The target is a mitomycin resistance protein from Cyanophyceae, possibly a single domain of it.

Target sequence: MQKPLNEVKKLEDLPNIGKAISADLRSIGIDSPNQLKLREPLDIFNELASVMWHRHDPCLLDSLISAKRFLNGEAAQPWWHYTDERRILLKSYAKEKRNIEI

The site comprises several helical stretches and a loop, mixing aromatic, aliphatic and charged side chains. The binder is a 125-residue nanobody, numbered sequentially along its chain.

Starting sequence: QVQLVESGGGSVQAGGSLRLSCAASGQISDFFKVGWFRQAPGKEREGVAALDILLGKTYYADSVKGRFTVSLDNAKNTVYLQMNSLKPEDTALYYCAAQDLDEDPRSPEDGMSYWGQGTQVTVSA

Folding the sequences together gives this model.
Amino acid sequence: MQKPLNEVKKLEDLPNIGKAISADLRSIGIDSPNQLKLREPLDIFNELASVMWHRHDPCLLDSLISAKRFLNGEAAQPWWHYTDERRILLKSYAKEKRNIEI
Amino acid sequence: QVQLVESGGGSVQAGGSLRLSCAASGQISDFFKVGWFRQAPGKEREGVAALDILLGKTYYADSVKGRFTVSLDNAKNTVYLQMNSLKPEDTALYYCAAQDLDEDPRSPEDGMSYWGQGTQVTVSA
Repeated sequence: MQKPLNEVKKLEDLPNIGKAISADLRSIGIDSPNQLKLREPLDIFNELASVMWHRHDPCLLDSLISAKRFLNGEAAQPWWHYTDERRILLKSYAKEKRNIEI
Repeated sequence: QVQLVESGGGSVQAGGSLRLSCAASGQISDFFKVGWFRQAPGKEREGVAALDILLGKTYYADSVKGRFTVSLDNAKNTVYLQMNSLKPEDTALYYCAAQDLDEDPRSPEDGMSYWGQGTQVTVSA
């Protein structure tokens, strides 16, 4: 099951963060849970686009939100628990991008 | 319901160029990603090029890098695939596909929410 927060040592110990996502995170310089905790999920999500190509999917952001909230002391939840938060976040970001580019 | 319609396919000699178009019934700017896929007879469908609408980044399969360019015309609500220096191995049925910003994570293969019917590209030696 999910390791308690005080036993988390590596990226793969985080909820909803498996071997593949951990490798992608390391390829952009995020090697540890502490490094992930210091970053905003949306910023990580955007940077991962360059390494994930066709695997880059909106639900990745659900998983990143989940991991950060767990690192901040919240209970581990399945990634789909954060889908509504992700939708709001991406819609807001897309609106901001459209306003800048137009 | 979003509909995607490809056009611009046809026959061309090796070394030639074609431009494919993908017109959407909804606003393309509301998508997360729009991509081009192709399927040659007897082969699995493969990704060719993609445009991350949100980030403005483009992606290309190694086999087409430097020869194909994906672009977006927001005013015409159309995504293009400019194909230059075409080779016989580029012969395939080309599909436009899009992933919704608001879509549930449960998507078919390749993560796409909507698919076009395809346009045939044939490159003769």

All structures and binding effects here are model predictions, and experiments might show otherwise. Each variant is made from, and compared with, the best design so far, called the parent. Substitutions are always in the binder.

With D to S at position 102 and P to I at 105, predicted affinity sinks below the parent's. In the parent's CDR3, D102 forms salt bridges with target R87 and K91, and P105 rests on target W79. Serine cannot pair those charges, but the variant has no reliable pose to confirm a cause.

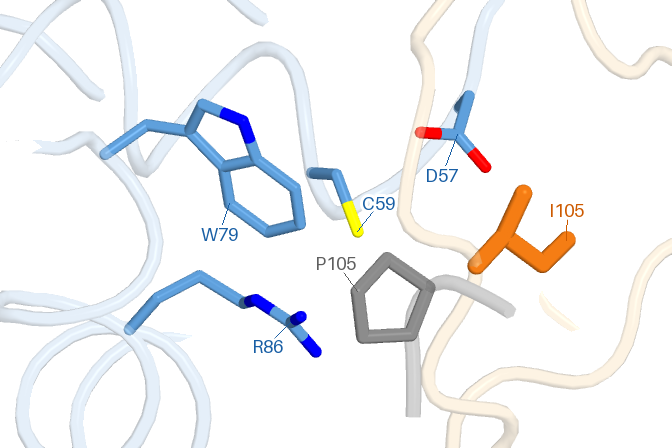
P to I at 105 near target D57, C59 and W79, with the old side chain gray, the new one orange and target residues blue. Here and below, any dashes link polar atoms that lie close in one sampled model; some don't hold up in repeat predictions, and the text doesn't count them.

Substituting K to L at position 33, D to L at 52 and Y to F at 59 is predicted to hinder binding. K33 in CDR1 hydrogen-bonds to the target backbone at W53 and H56, as Y59 in CDR2 does at A49, while D52 is peripheral. The new side chains cannot make such bonds, and the placement becomes uncertain.

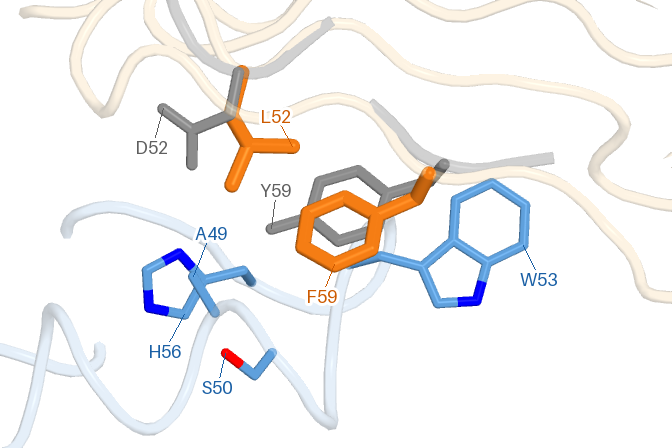
Y to F at 59 and D to L at 52, near target A49, W53 and H56.

With F to W at position 32, L to F at 55 and S to Y at 107, the modelled complex seems about as tightly bound. F55 extends its contact from target N46 to F45 and Y93, and binder F31 joins the interface. However, W32 gives up the packing on target F45 and H56 through P58, and Y107 only grazes the surface. Gains and losses may cancel, and the parent stays.

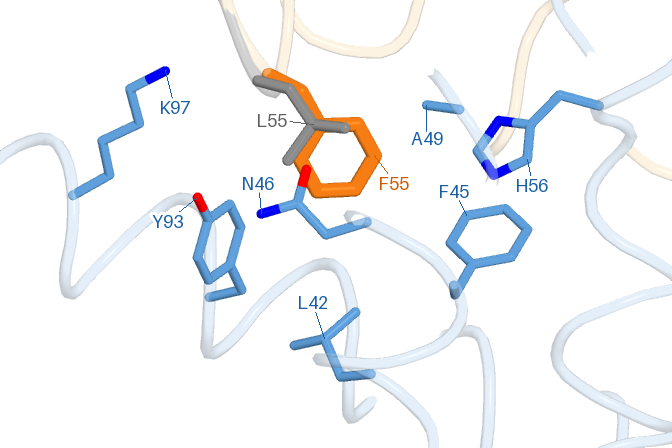
L to F at 55, near target F45, N46 and Y93.

The variant with D to S at position 102 and D to T at 104 gives a predicted affinity loss. Both remove negative charge near target R87, though D104 only brushed it. No dependable pose emerges.

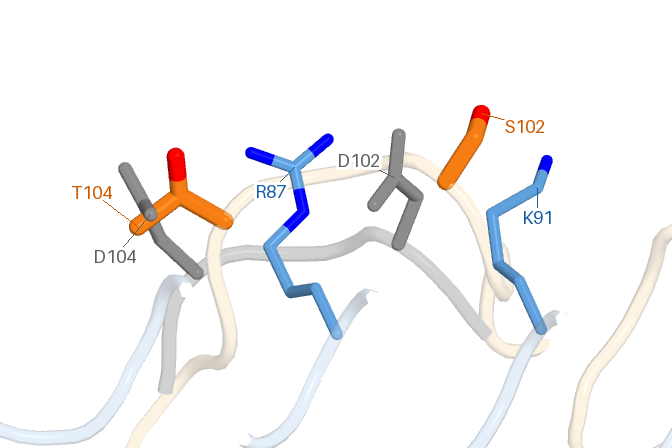
D to S at 102 and D to T at 104, near target R87 and K91.

With K to N at position 57 and D to F at 102, affinity probably falls in the model. The pair replaces a lysine hydrogen-bonded to target S50 and the aspartate paired with target R87 and K91. The pose is unresolved, and either could be responsible.

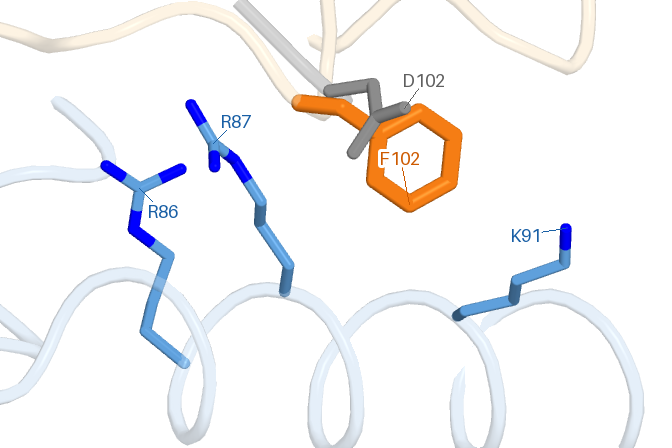
D to F at 102, near target R86, R87 and K91.

Substituting K to E at position 33, L to M at 54, L to V at 101 and P to D at 105 is expected to hinder binding. This reverses the charge beside the target loop's backbone and alters nonpolar contacts with target Y93, A94, L90 and W79. The model cannot place the variant securely.

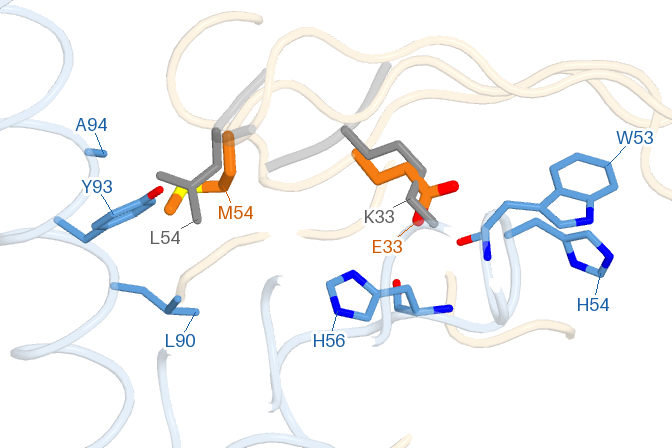
L to M at 54 and K to E at 33, near target W53, H56, Y93 and A94.

With K to S at position 57, D to W at 102, D to T at 104 and P to V at 105, the modelled complex seems more loosely bound. Residues engaging target S50, R87, K91 and W79 change at once, leaving no trustworthy pose to interpret.

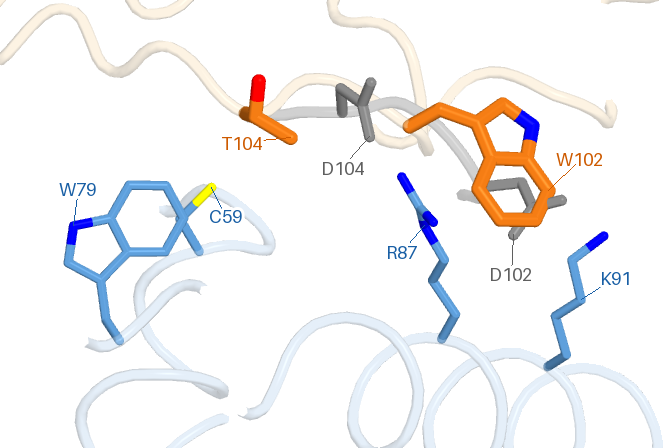
D to W at 102 and D to T at 104, near target W79, R87 and K91.

The variant with F to L at position 32, K to Y at 33, P to I at 105 and M to Y at 112 gives a predicted affinity gain. Y33 trades lysine's hydrogen bonds for packing against target W53 and H56. Where M112 had no stable contact, Y112 lies against target W53 and H54 and bonds to the W53 backbone. Binder F37 and A50 join this cluster, while L32 keeps target F45 and P58 and I105 loses W79. Enclosing the loop's rings plausibly drives the gain, though no substitution is isolated. This becomes the parent.

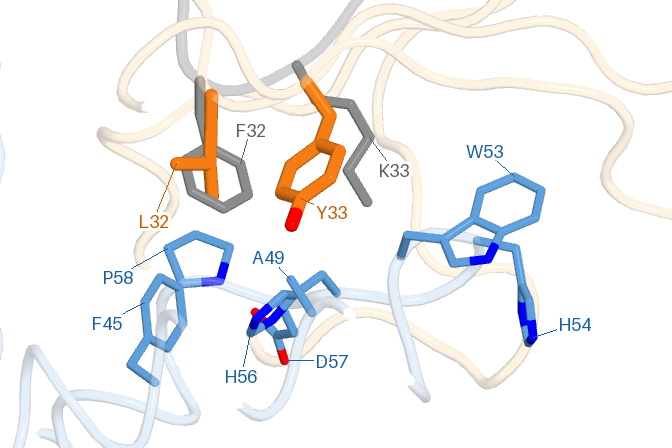
F to L at 32 and K to Y at 33, near target F45, W53, H56 and P58.

With Y to T at position 33, Y to E at 59, L to Y at 101 and R to H at 106, predicted affinity drops far below the parent's. Both lost tyrosines covered target W53, L101 lay on target L90, and R106 paired with target D57. Stripping those rings may matter, but the pose is too uncertain to tell.

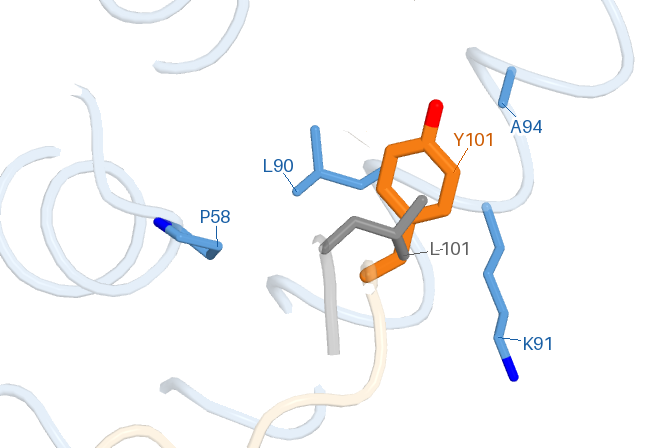
L to Y at 101, near target P58, L90 and K91.

Substituting L to V at position 101 and D to W at 102 hinders predicted binding. V101 keeps leucine's contacts, while W102 exchanges the salt bridge with target K91 for packing along R87 and K91. Backbone hydrogen bonds persist, so the contacts do not clearly explain the loss.

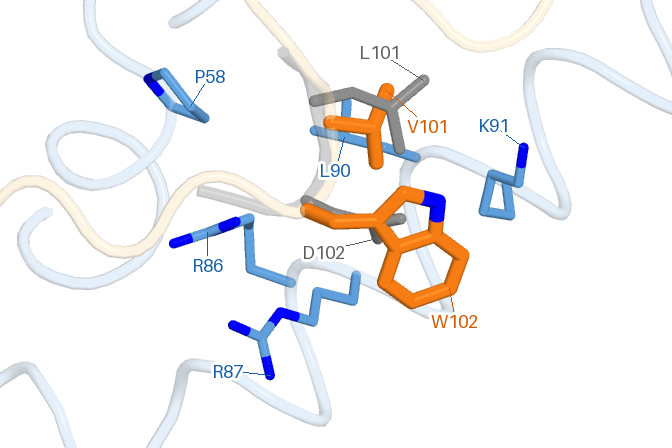
L to V at 101 and D to W at 102, near target R87, L90 and K91.

With L to F at position 54, Y to A at 59 and G to P at 111, the modelled complex seems much more loosely bound. L54 sat against target Y93 and A94, Y59 covered target A49 and W53, and G111 skirted the target loop. Alanine removes a ring and proline restricts the backbone, though no settled pose distinguishes these effects.

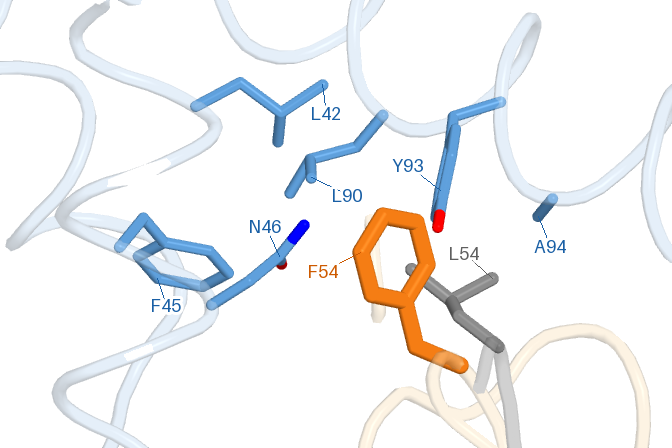
L to F at 54, near target L90, Y93 and A94.

The variant with Y to N at position 59, D to E at 100, D to L at 104 and E to N at 109 gives a large predicted affinity loss. It removes the Y59 ring and this parent's salt bridge from D104 to target R87. The other positions made only glancing contact, and the new pose is unreliable.

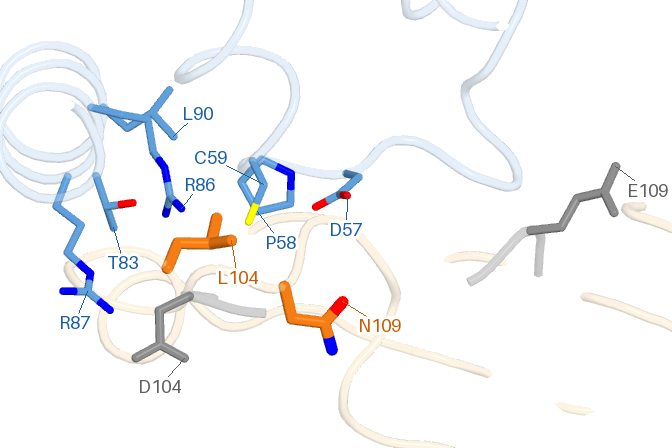
D to L at 104 and E to N at 109, overlaid on the parent's pose near target D57, R86 and R87.

With Y to W at position 33, L to I at 101, D to T at 104 and I to K at 105, predicted affinity stays roughly level. W33 keeps target H56 and swaps W53 for F45, and I101 preserves leucine's contacts. T104 and K105 touch only lightly, so the salt bridge from 104 appears dispensable in this combination. The parent stays.

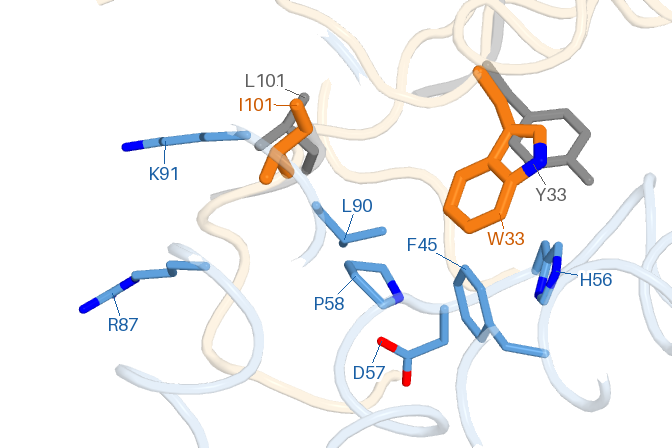
L to I at 101 and Y to W at 33, near target F45, H56 and L90.

Substituting D to Y at position 104, S to T at 107 and D to L at 110 is predicted to hinder binding severely. D104 paired with target R87, S107 nestled against target D57, and D110 lay near target H54 and R55. Added bulk might crowd CDR3, but there is no credible pose to check.

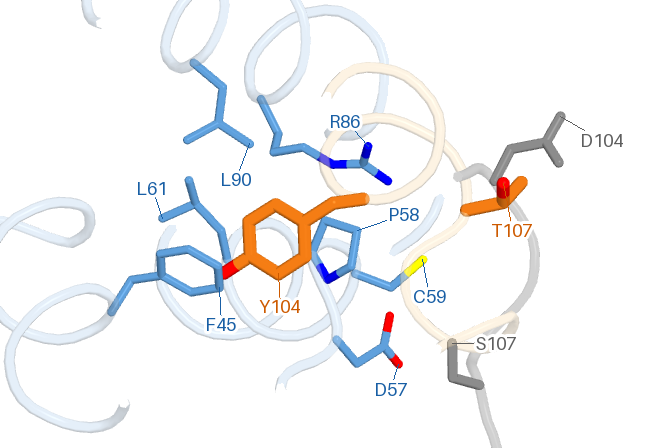
D to Y at 104 and S to T at 107, overlaid on the parent's pose near target D57, P58 and R86.

With L to I at position 101 and E to S at 103, the modelled complex seems more tightly bound. Both positions keep their backbone hydrogen bonds to target R86, and I101 holds target L90 while releasing K91. Binder Y33 gains a hydrogen bond to target H56, but that also appeared in a weaker-ranked variant, so the contacts explain little. This becomes the parent.

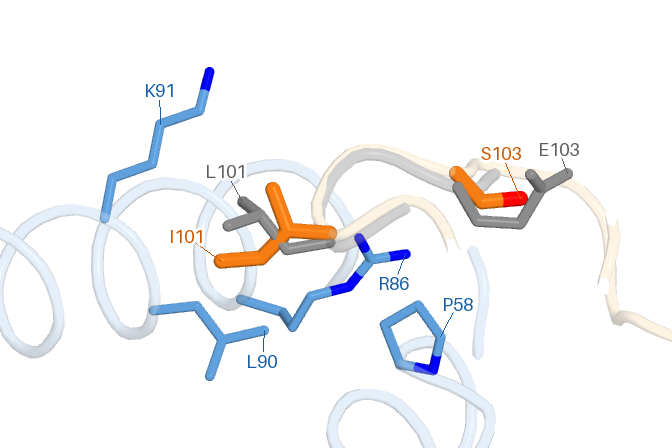
L to I at 101 and E to S at 103, near target R86, L90 and K91.

The variant with L to F at position 32, D to F at 102 and S to E at 103 gives a predicted affinity gain. F102 replaces the salt bridge to target K91 with packing across R87, L90 and K91, whose aliphatic portions can suit a ring. Its backbone bonds to target R86 and R87, and that of E103 switches to R87. F32 leaves the interface and Y33 loses target W53, but F31 settles on target L90 and A94 and D30 pairs with target R98. F102 featured in an earlier loss, so context probably matters. This becomes the parent.

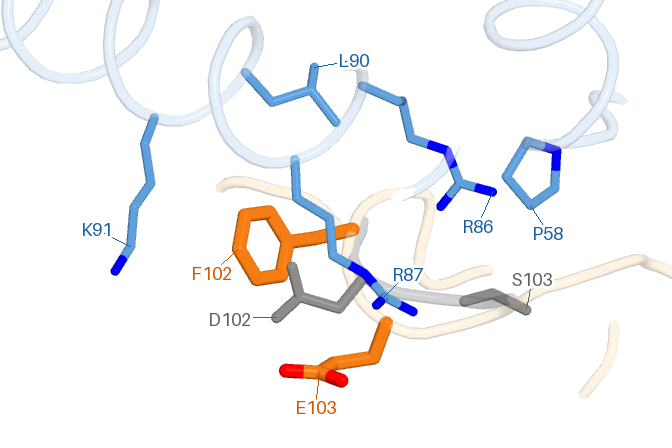
D to F at 102 and S to E at 103, near target R86, R87, L90 and K91.

With I to T at position 28 and Y to K at 33, predicted affinity sinks far below the parent's. Position 28 makes no steady contact either way. K33 exchanges packing on target A49 and H56 for its original hydrogen bonds, and the pose shifts, pulling D30 from target R98 and F31 from target L90 and A94. The ring may have held this arrangement together.

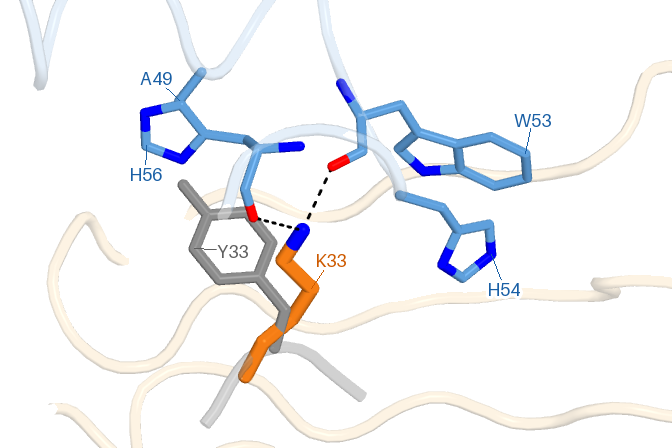
Y to K at 33, near target A49, W53 and H56.

Substituting D to Y at position 52, S to G at 107 and S to D at 113 hinders predicted binding. Y52 gains a hydrogen bond to target N46 and contact with A49, possibly displacing Y33 from the latter. G107 keeps its backbone bond to target D57 but loses the packing, and 113 stays clear of the target. Binder F32 regains contact while F31 disengages.

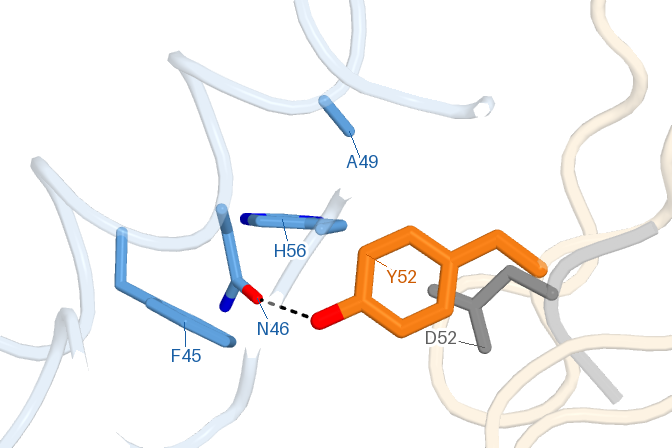
D to Y at 52, near target N46 and A49.

With F to L at position 31, Y to T at 33 and I to L at 105, the modelled complex seems much more loosely bound. L31 keeps target A94 but loses L90, T33 makes no lasting contact, and L105 moves from target W79 to T83. A new salt bridge from E103 to target R87 apparently cannot offset the lost packing.

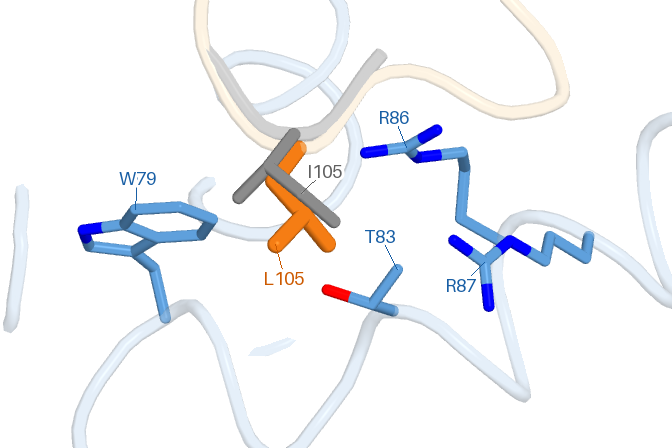
I to L at 105, near target W79 and T83.

The best design is therefore the parent that introduced F102, predicted to bind far better than the start. It carries Y33, I101, F102, I105 and Y112, with positions 32 and 103 back at their starting residues.

Final sequence: QVQLVESGGGSVQAGGSLRLSCAASGQISDFFYVGWFRQAPGKEREGVAALDILLGKTYYADSVKGRFTVSLDNAKNTVYLQMNSLKPEDTALYYCAAQDIFEDIRSPEDGYSYWGQGTQVTVSA

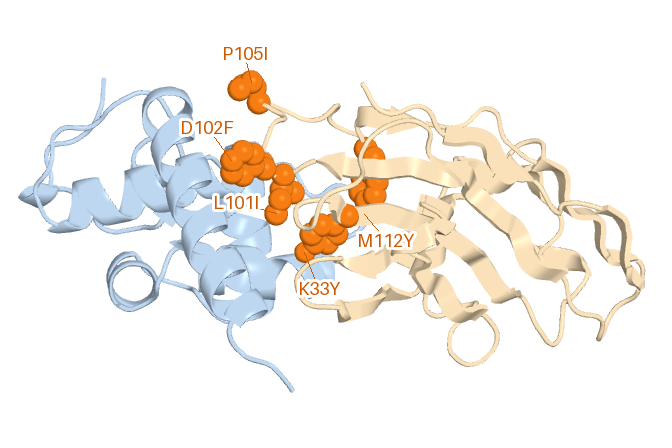
The final complex, with the target pale blue, the binder pale orange and side chains that differ from the start as orange spheres.

The predictions favor aromatic cover around target A49, W53, H54 and H56, supplied by binder Y33, F37, Y59 and Y112. On the helix bearing target L90 through A94, they favor nonpolar side chains: F31, L54, I101 and, in this context, F102. The CDR3 backbone at 101 to 104 bonds to target R86 and R87, with I105 on target W79, a small serine at 107 against target D57, and acidic D30 paired with target R98.

They disfavor short polar residues at 33, a return to lysine there, and loss of the ring at 59. Bulky hydrophobic residues at 52 and 104 also appear only in predicted losses. Because every variant combines substitutions, these preferences are inferences, and a new contact is worth judging alongside the packing it may displace.